Minibinder mutations against cytochrome C

The target is cytochrome C from Betaproteobacteria.

Target sequence: MHKITRLIITGSCAALLSANALAESVGMPNTMPKSYTAECASCHIPYAPGLLPSKSWLGIMHSLDKHYGTDASIDAQSVTEISAWLDKYSSGSRKFSEVSPDYRISSSAWFARKHREVRKDVWLRTAIKSRANCSACHKQAAQGDFDEDNVRIPK

Starting binder sequence: SEIERAIDRLIAEQRELYERLSPEVRAFVAALLAAIEEARAAGEDPRRPVGSLERLLRRARHVIEHGPV

The predicted pose of the binder on its target:
């Protein structure tokens, strides 16, 4: 008559998989300045600060008069407030540590790698038009959700 | 006054654009109009939220006319 009690060691693989899923979404800080939504979200979604390092965000904020072909200049108080918030919540991760050309999210090496399977003609679709139009495919992009399981590419 | 005329102009402009604004932009417009009224009710200078609303509507009109950037 037996009693061999085997300790069942379970759960390690599930924890590793959960960590990978969390690493693909950056989230949005709980406190977003009203000035950020008012000034930085009319042409594109308000990008999550965790997508760029502080140097890139501050580079963007100091060159708003030449914001990728658009004059996005704002009042000095809003520059101060938004810059402080972006700096505080900017990327501390190796994945988003690159200072990309012109500080642009869509010019980063990681952006190119993550979107390598999107054909060039797809980017030209009327519902998309721009690599900066994250919410066309990432419906929760304004909340920092870029999980590939939640992607819908419009026709 | 000049600021009151600017507020009236911006209210008229957002009404003109309303049905073409995205839900997100409509929410931003509502928040800025509320901030303007809150400042006036408190006897505070509303020029900052007025400026923000002017820029928001100018940029929203651009997106309506030329598509997303």
């Amino acid at each position: 008559m037996h009693k061999i009690t085997r300790l069942i060691i379970t759960g390690s693989c599930a924890a590793l998989l959960s960590a990978n899923a969390l690493a693909e979404s950056v989230g949005m800080p709980n406190t977003m300045p009203k000035s950020y939504t008012a000034e930085c979200a009319s042409c594109h979604i308000p990008y999550a600060p965790g997508l760029l390092p502080s140097k890139s965000w501050l580079g963007i904020m100091h060159s708003l008069d030449k914001h990728y072909g658009t004059d996005a200049s704002i009042d000095a108080q809003s520059v101060t407030e938004i810059s402080a918030w972006l700096d505080k919540y900017s990327s501390g991760s190796r994945k988003f540590s690159e200072v990309s050309p012109d500080y642009r999210i869509s010019s980063s090496a990681w952006f190119a790698r993550k979107h390598r399977e999107v054909r060039k003609d797809v980017w030209l679709r009327t519902a998309i038009k721009s690599r900066a139009n994250c919410s066309a495919c990432h419906k929760q992009a304004a909340q920092g959700d870029f999980d590939e399981d939640n992607v819908r590419i419009p026709k | 006054s000049e600021i009151e005329r600017a507020i009236d102009r911006l209210i008229a402009e957002q009404r003109e654009l309303y049905e073409r604004l995205s839900p997100e932009v409509r929410a931003f417009v509502a928040a800025l109009l509320a901030a303007i009224e809150e400042a006036r009710a408190a006897g505070e200078d509303p020029r900052r939220p007025v400026g923000s609303l002017e820029r928001l509507l100018r940029r929203a009109r651009h997106v309506i006319e030329h598509g997303p950037v």

All structures and binding outcomes here are computational predictions, and none has been measured.

1. R59F replaces Arg59 in helix 3 of the starting binder, our first reference, which has no reliable docked pose and so no assignable contacts. Does the variant gain or lose predicted affinity? It loses predicted affinity. The Phe59 variant cannot be placed reliably either, so contacts offer no explanation.

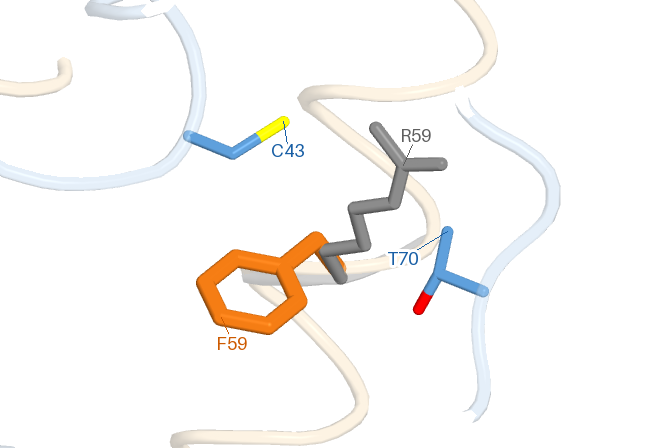
R59F near target Cys43 and Thr70, with the old binder laid onto the new pose, the old side chain gray, the new one orange and target residues blue. In every panel, a dashed line is a polar contact in that particular model; the text goes by what most predictions agree on, which may be fewer bonds.

2. P68D changes Pro68 in the binder's terminal loop, whose contacts are undefined. Does it strengthen or weaken the modelled complex? It weakens it, and the pose remains uncertain. Losing proline's rigidity might loosen the loop.

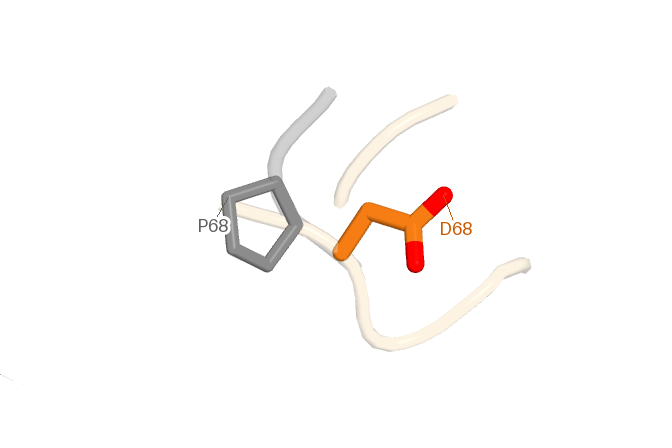
P68D, with the old binder laid onto the new pose and no target residue near enough to draw.

3. F28R puts a positive charge in place of Phe28, a helix 2 residue with no established target partner. How does it alter predicted recognition of the target? Recognition worsens. No dependable pose emerges to show why.

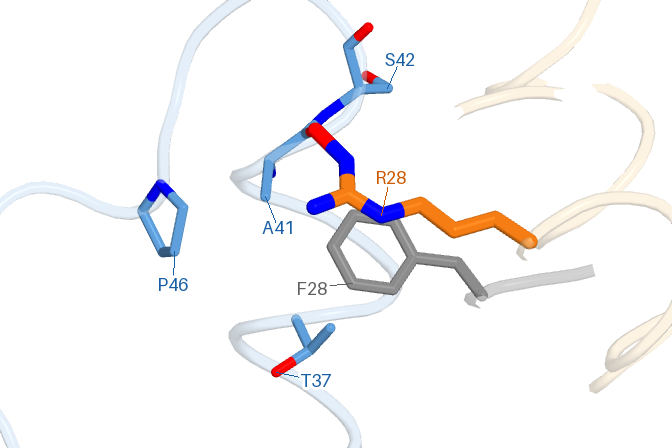
F28R with target Thr37, Ala41, Ser42 and Pro46.

4. R48E reverses the charge of binder Arg48 in helix 3, whose partners are unresolved. Is the variant expected to gain or lose affinity? It is expected to lose affinity. Positive charge may be useful here, though the docking is too uncertain to confirm that.

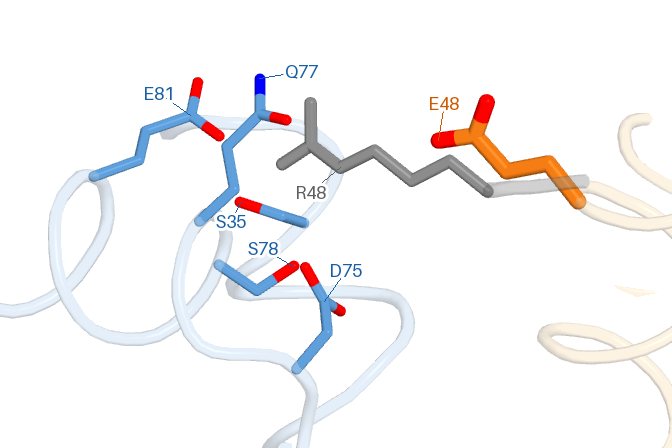
R48E with target Ser35, Asp75, Gln77, Ser78 and Glu81.

5. V63I enlarges binder Val63 in helix 3, which has no assignable contacts. Does it strengthen or weaken the predicted complex? It weakens it. With the variant's placement also unsettled, the cause is unclear.

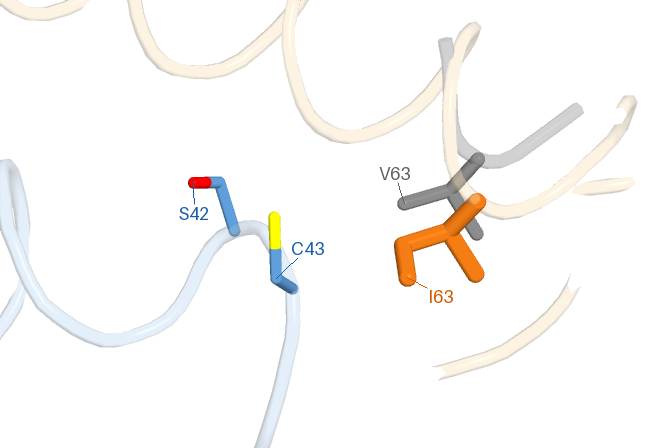
V63I with target Ser42 and Cys43.

6. S52N trades the hydroxyl of binder Ser52 in helix 3, also without defined partners, for a larger amide. How does modelled recognition change? It worsens, again with no trustworthy pose to interpret.

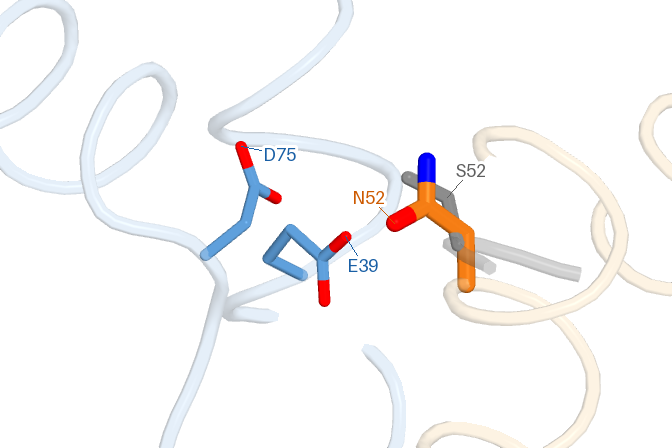
S52N with target Glu39 and Asp75.

7. A31D introduces an acid at binder Ala31 in helix 2, where no contact is established. Does the variant gain or lose predicted affinity? It gains a great deal and becomes the reference. The binder now adopts a credible pose, with Asp31 just brushing target Lys34. Attraction between their opposite charges may help orient it, though so light a contact hardly explains the whole gain.

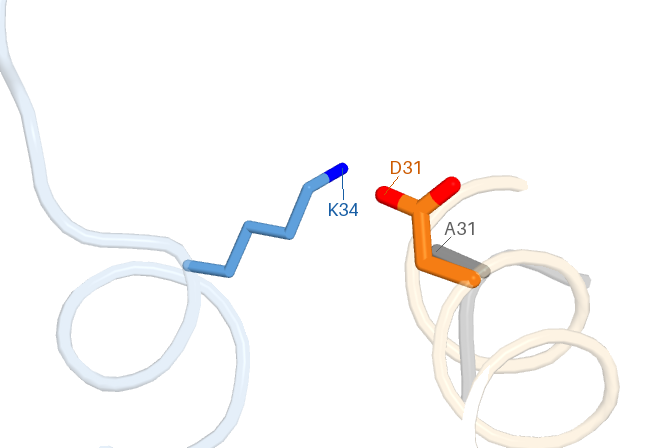
A31D with target Lys34.

8. F28A removes the ring of binder Phe28, which in the new reference rests against target Thr37 and Ala41. Does it strengthen or weaken the modelled complex? It strengthens it greatly, and F28A+A31D is carried forward as the reference. Ala28 sits against target Thr37 and Ala38, while binder Glu24, Val25 and Asp31 gain packing with target Pro46, Ser42 and Lys34, respectively. A small side chain probably lets helix 2 lie closer to the target, which also fits the earlier loss with bulky arginine.

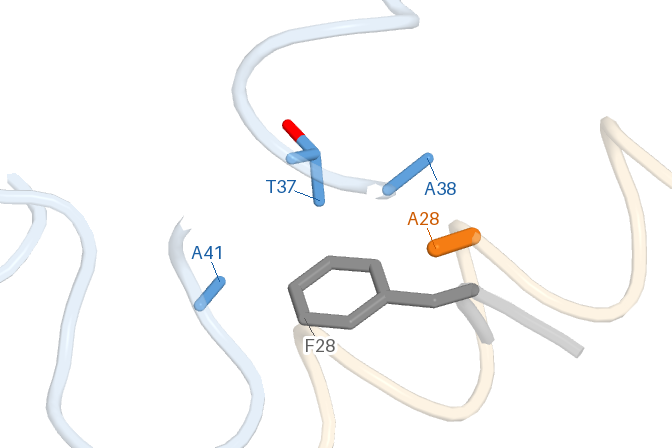
F28A with target Thr37, Ala38 and Ala41.

9. Q14F replaces binder Gln14 in helix 1, which makes no consistent contact with the target. How does it alter predicted recognition? Recognition worsens. Phe14 finds no lasting partner either, so the interface contacts do not explain the loss.

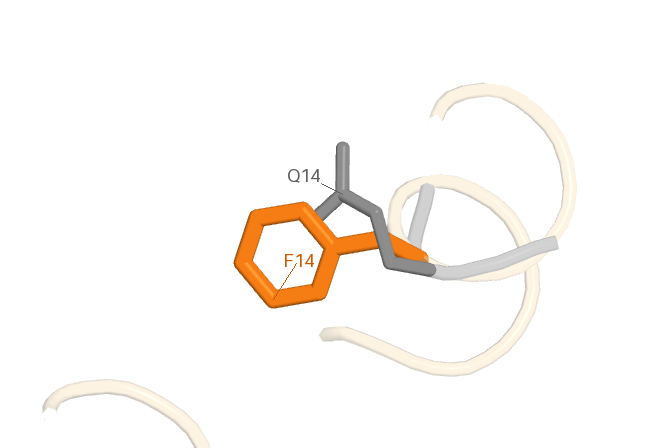
Q14F, with no target residue near enough to draw.

10. V69I enlarges the binder's last loop residue, Val69, which lies against target Cys43 and makes a backbone hydrogen bond to target Ser130. Does the variant gain or lose computed affinity? Neither; it stays about the same, and the reference keeps valine. Ile69 preserves both interactions, although binder Pro68 loses its packing against target Lys129. Either branched hydrophobic side chain seems to fit.

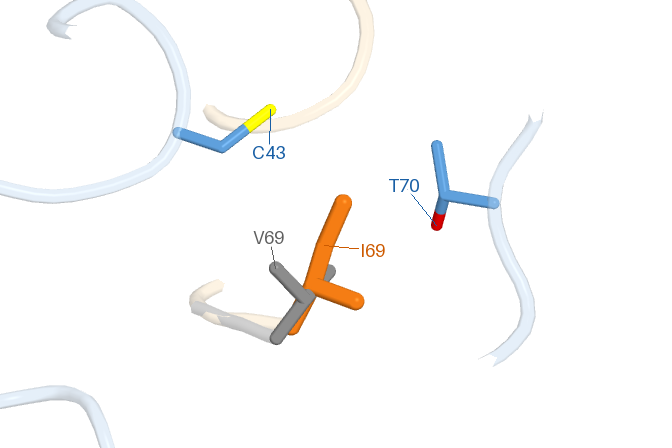
V69I with target Cys43 and Thr70.

11. L56Y places an aromatic ring at binder Leu56 in helix 3, which only grazes target Ala38 and Ser42. Does it strengthen or weaken the predicted complex? It weakens it severely. Tyr56 presses against both residues, and binder Arg59 gains contact with target Cys43, but binder Glu24, Val25 and Ala28 lose their packing with target Pro46, Ser42 and Thr37, respectively. The ring probably wedges helix 2 away, improving local contact at the expense of the wider fit.

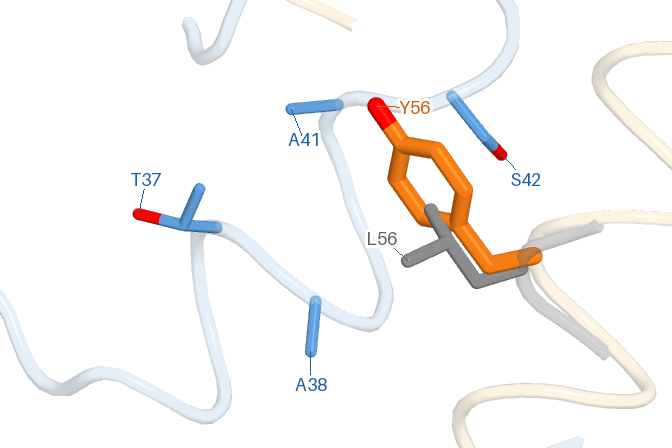
L56Y with target Thr37, Ala38, Ala41 and Ser42.

12. D31E lengthens binder Asp31 in helix 2, which now lies against target Lys34 and forms a salt bridge with it. How does modelled recognition change? It worsens. Glu31 keeps both interactions, so the contacts do not account for the difference. Holding a longer, more flexible side chain in place may cost more.

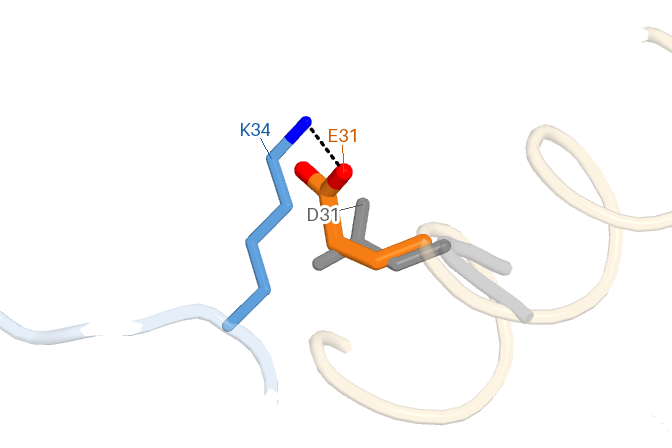
D31E with target Lys34.

13. L56P puts proline in helix 3, where binder Leu56 lightly touches target Ala38 and Ser42. Is the variant expected to gain or lose affinity? It is expected to lose a great deal, and it no longer docks reliably. Proline lacks the backbone hydrogen that a helix uses for bonding, so it probably distorts helix 3.

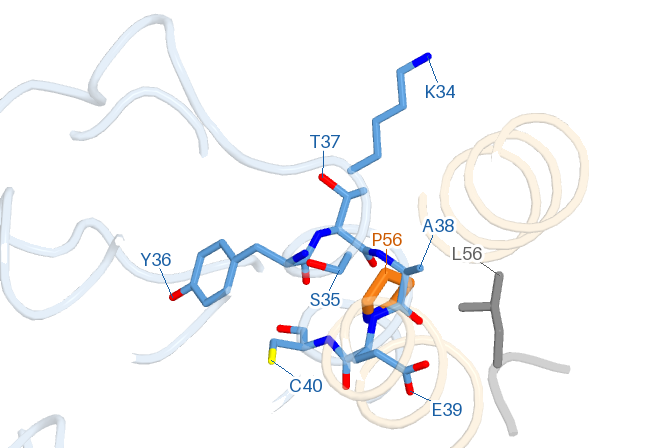
L56P laid onto the earlier design's pose, with target residues Lys34 through Cys40.

14. S52H introduces a ring at binder Ser52, which in this reference hydrogen-bonds to target Glu39. Does it strengthen or weaken the modelled complex? It weakens it. His52 keeps that bond and adds packing against target Ala38 and Glu39, but binder Ala28 loses contact with target Ala38, as does binder Arg55 with target Ile74. The extra bulk may disturb its neighbours, consistent with the loss for asparagine in step 6.

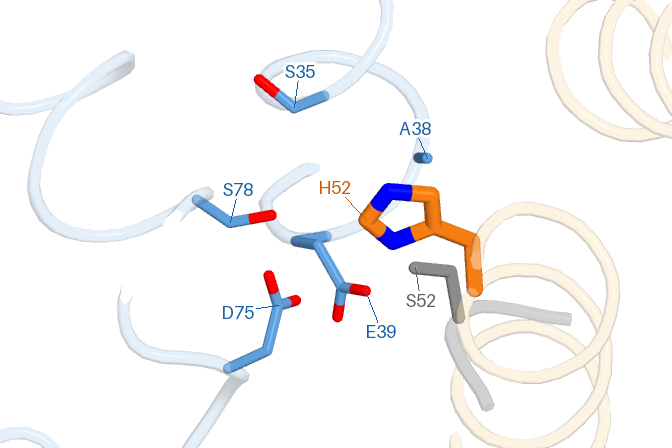
S52H with target Ser35, Ala38, Glu39, Asp75 and Ser78.

15. R59S shortens binder Arg59 in helix 3. On the target, this arginine forms a salt bridge with Glu39, hydrogen-bonds to the backbone of Asp71 and Ser73, and rests against Ala72. How does the mutation alter predicted recognition? Recognition worsens sharply. Ser59 merely grazes target Ser42 and Cys43, and binder Pro68 loses its packing against target Lys129. Serine appears to lack the reach and charge to link the target's helix and loop.

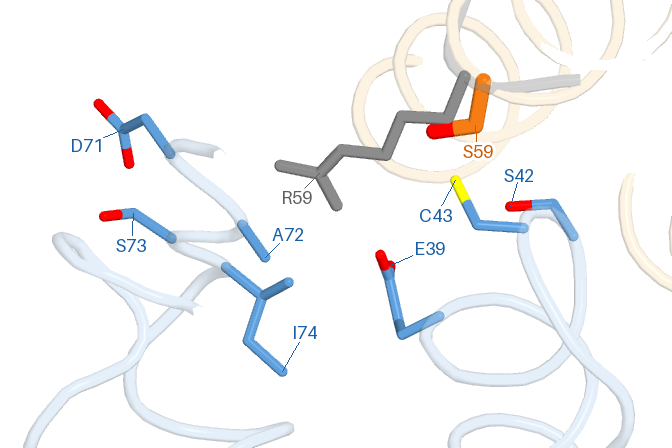
R59S with target Glu39, Ser42, Cys43 and Asp71 through Ile74.

16. R59E reverses the charge of the same binder arginine, the partner of target Glu39 and the Asp71 to Ser73 loop. Does the variant gain or lose predicted affinity? It loses heavily, and no reliable pose remains. Glutamate would probably repel Glu39, and its charged side chain cannot donate hydrogen bonds to the loop backbone.

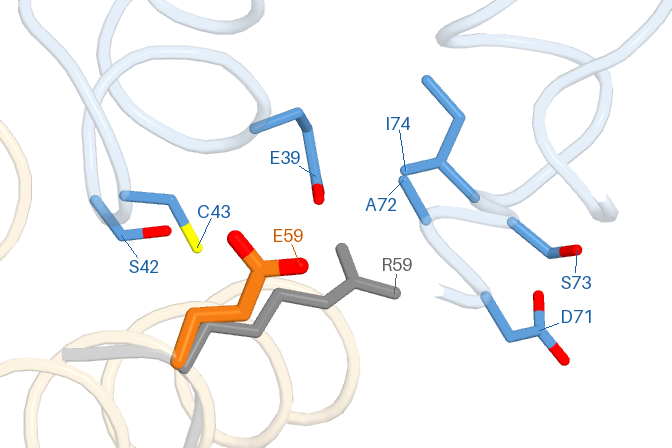
R59E laid onto the earlier design's pose, with target Glu39, Ser42, Cys43 and Asp71 through Ile74.

17. R59Y offers a large, polar aromatic group where binder Arg59 meets target Glu39 and that loop. Does it strengthen or weaken the computed complex? It weakens it greatly, leaving the docking uncertain. Taken with phenylalanine, serine and glutamate, this suggests that the site needs arginine's charge and multiple hydrogen-bond donors, which bulk or a hydroxyl cannot replace.

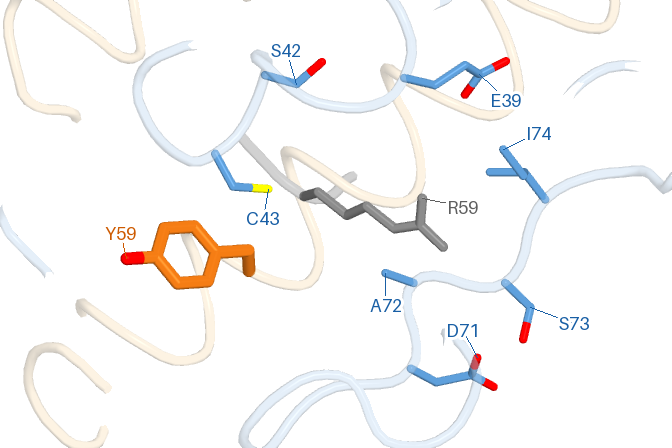
R59Y with target Glu39, Ser42, Cys43 and Asp71 through Ile74.

18. R48Y replaces binder Arg48 in helix 3. On the target, it forms salt bridges with Asp75 and Glu81, lies against Gln77 and hydrogen-bonds to Ser78. How does the mutation alter modelled recognition? Recognition becomes far worse, and the binder has no dependable placement. This acidic patch probably requires a positive partner, which neither tyrosine nor the glutamate of step 4 supplies.

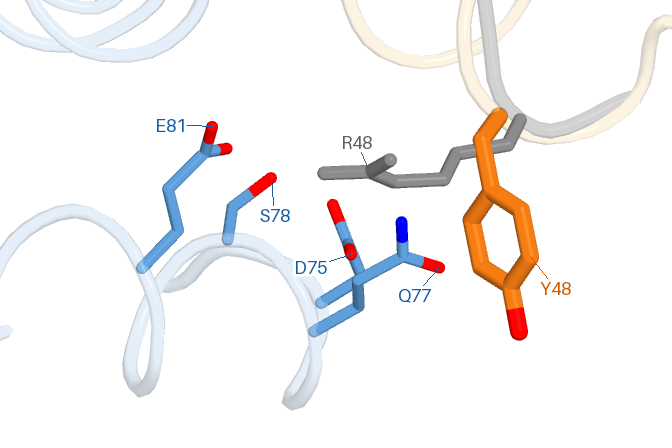
R48Y with target Asp75, Gln77, Ser78 and Glu81.

19. S52A removes the hydroxyl from binder Ser52, the hydrogen-bond partner of target Glu39. Does the variant gain or lose predicted affinity? It loses predicted affinity. Ala52 only brushes Glu39, and the bond is gone. Since asparagine and histidine also fare worse, the position seems to favor a side chain that is both small and able to hydrogen-bond.

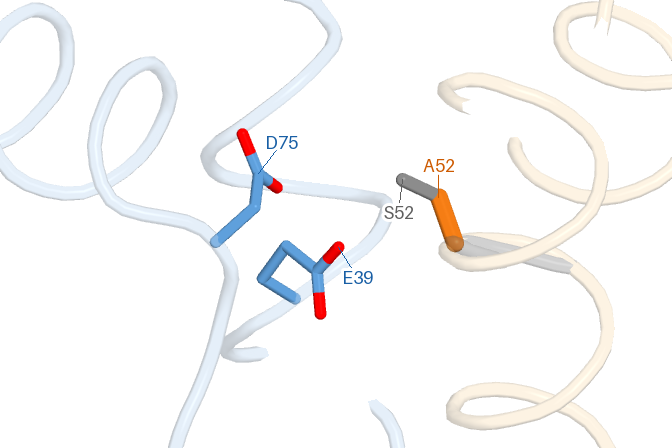
S52A with target Glu39 and Asp75.

The best design overall is F28A+A31D, which has a confidently modelled interface and is predicted to bind far better than the starting binder.

Final binder sequence: SEIERAIDRLIAEQRELYERLSPEVRAAVADLLAAIEEARAAGEDPRRPVGSLERLLRRARHVIEHGPV

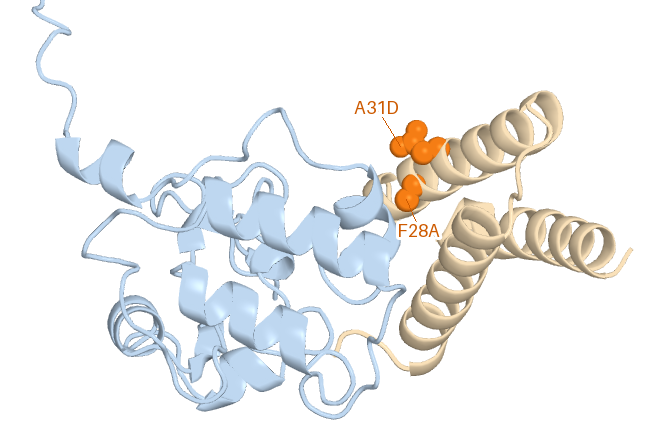
The whole final complex, with the target pale blue, the binder pale orange and the side chains changed by F28A+A31D as orange spheres.

The predictions favor a binder whose helix 3 presents positive charge to the target's acidic residues. Binder Arg48 pairs with target Asp75 and Glu81, Arg55 with target Glu39 and Asp75, and Arg59 with target Glu39 and the nearby loop backbone. Among these arginines, Ser52 supplies a compact hydrogen-bond donor for target Glu39. On helix 2, the predictions favor a small residue at position 28, against target Thr37 and Ala38, and a short acid at position 31, facing target Lys34.

Packing completes the modelled interface. Binder Glu24, Val25 and Leu32 meet target Pro46, Ser42 and Ala38, respectively, although these three, like Arg55, are untested by mutation. Binder Val63 and Val69 cover target Cys43, with isoleucine tolerated at position 69, and binder Pro68 lies against target Lys129 and Asn133.

The predictions argue against replacing the binder's Arg48 or Arg59, removing the Ser52 hydroxyl, lengthening Asp31 or putting proline at position 56. They also disfavor added bulk at positions 28, 52 and 56, where a larger side chain can make contacts of its own while costing the binder others.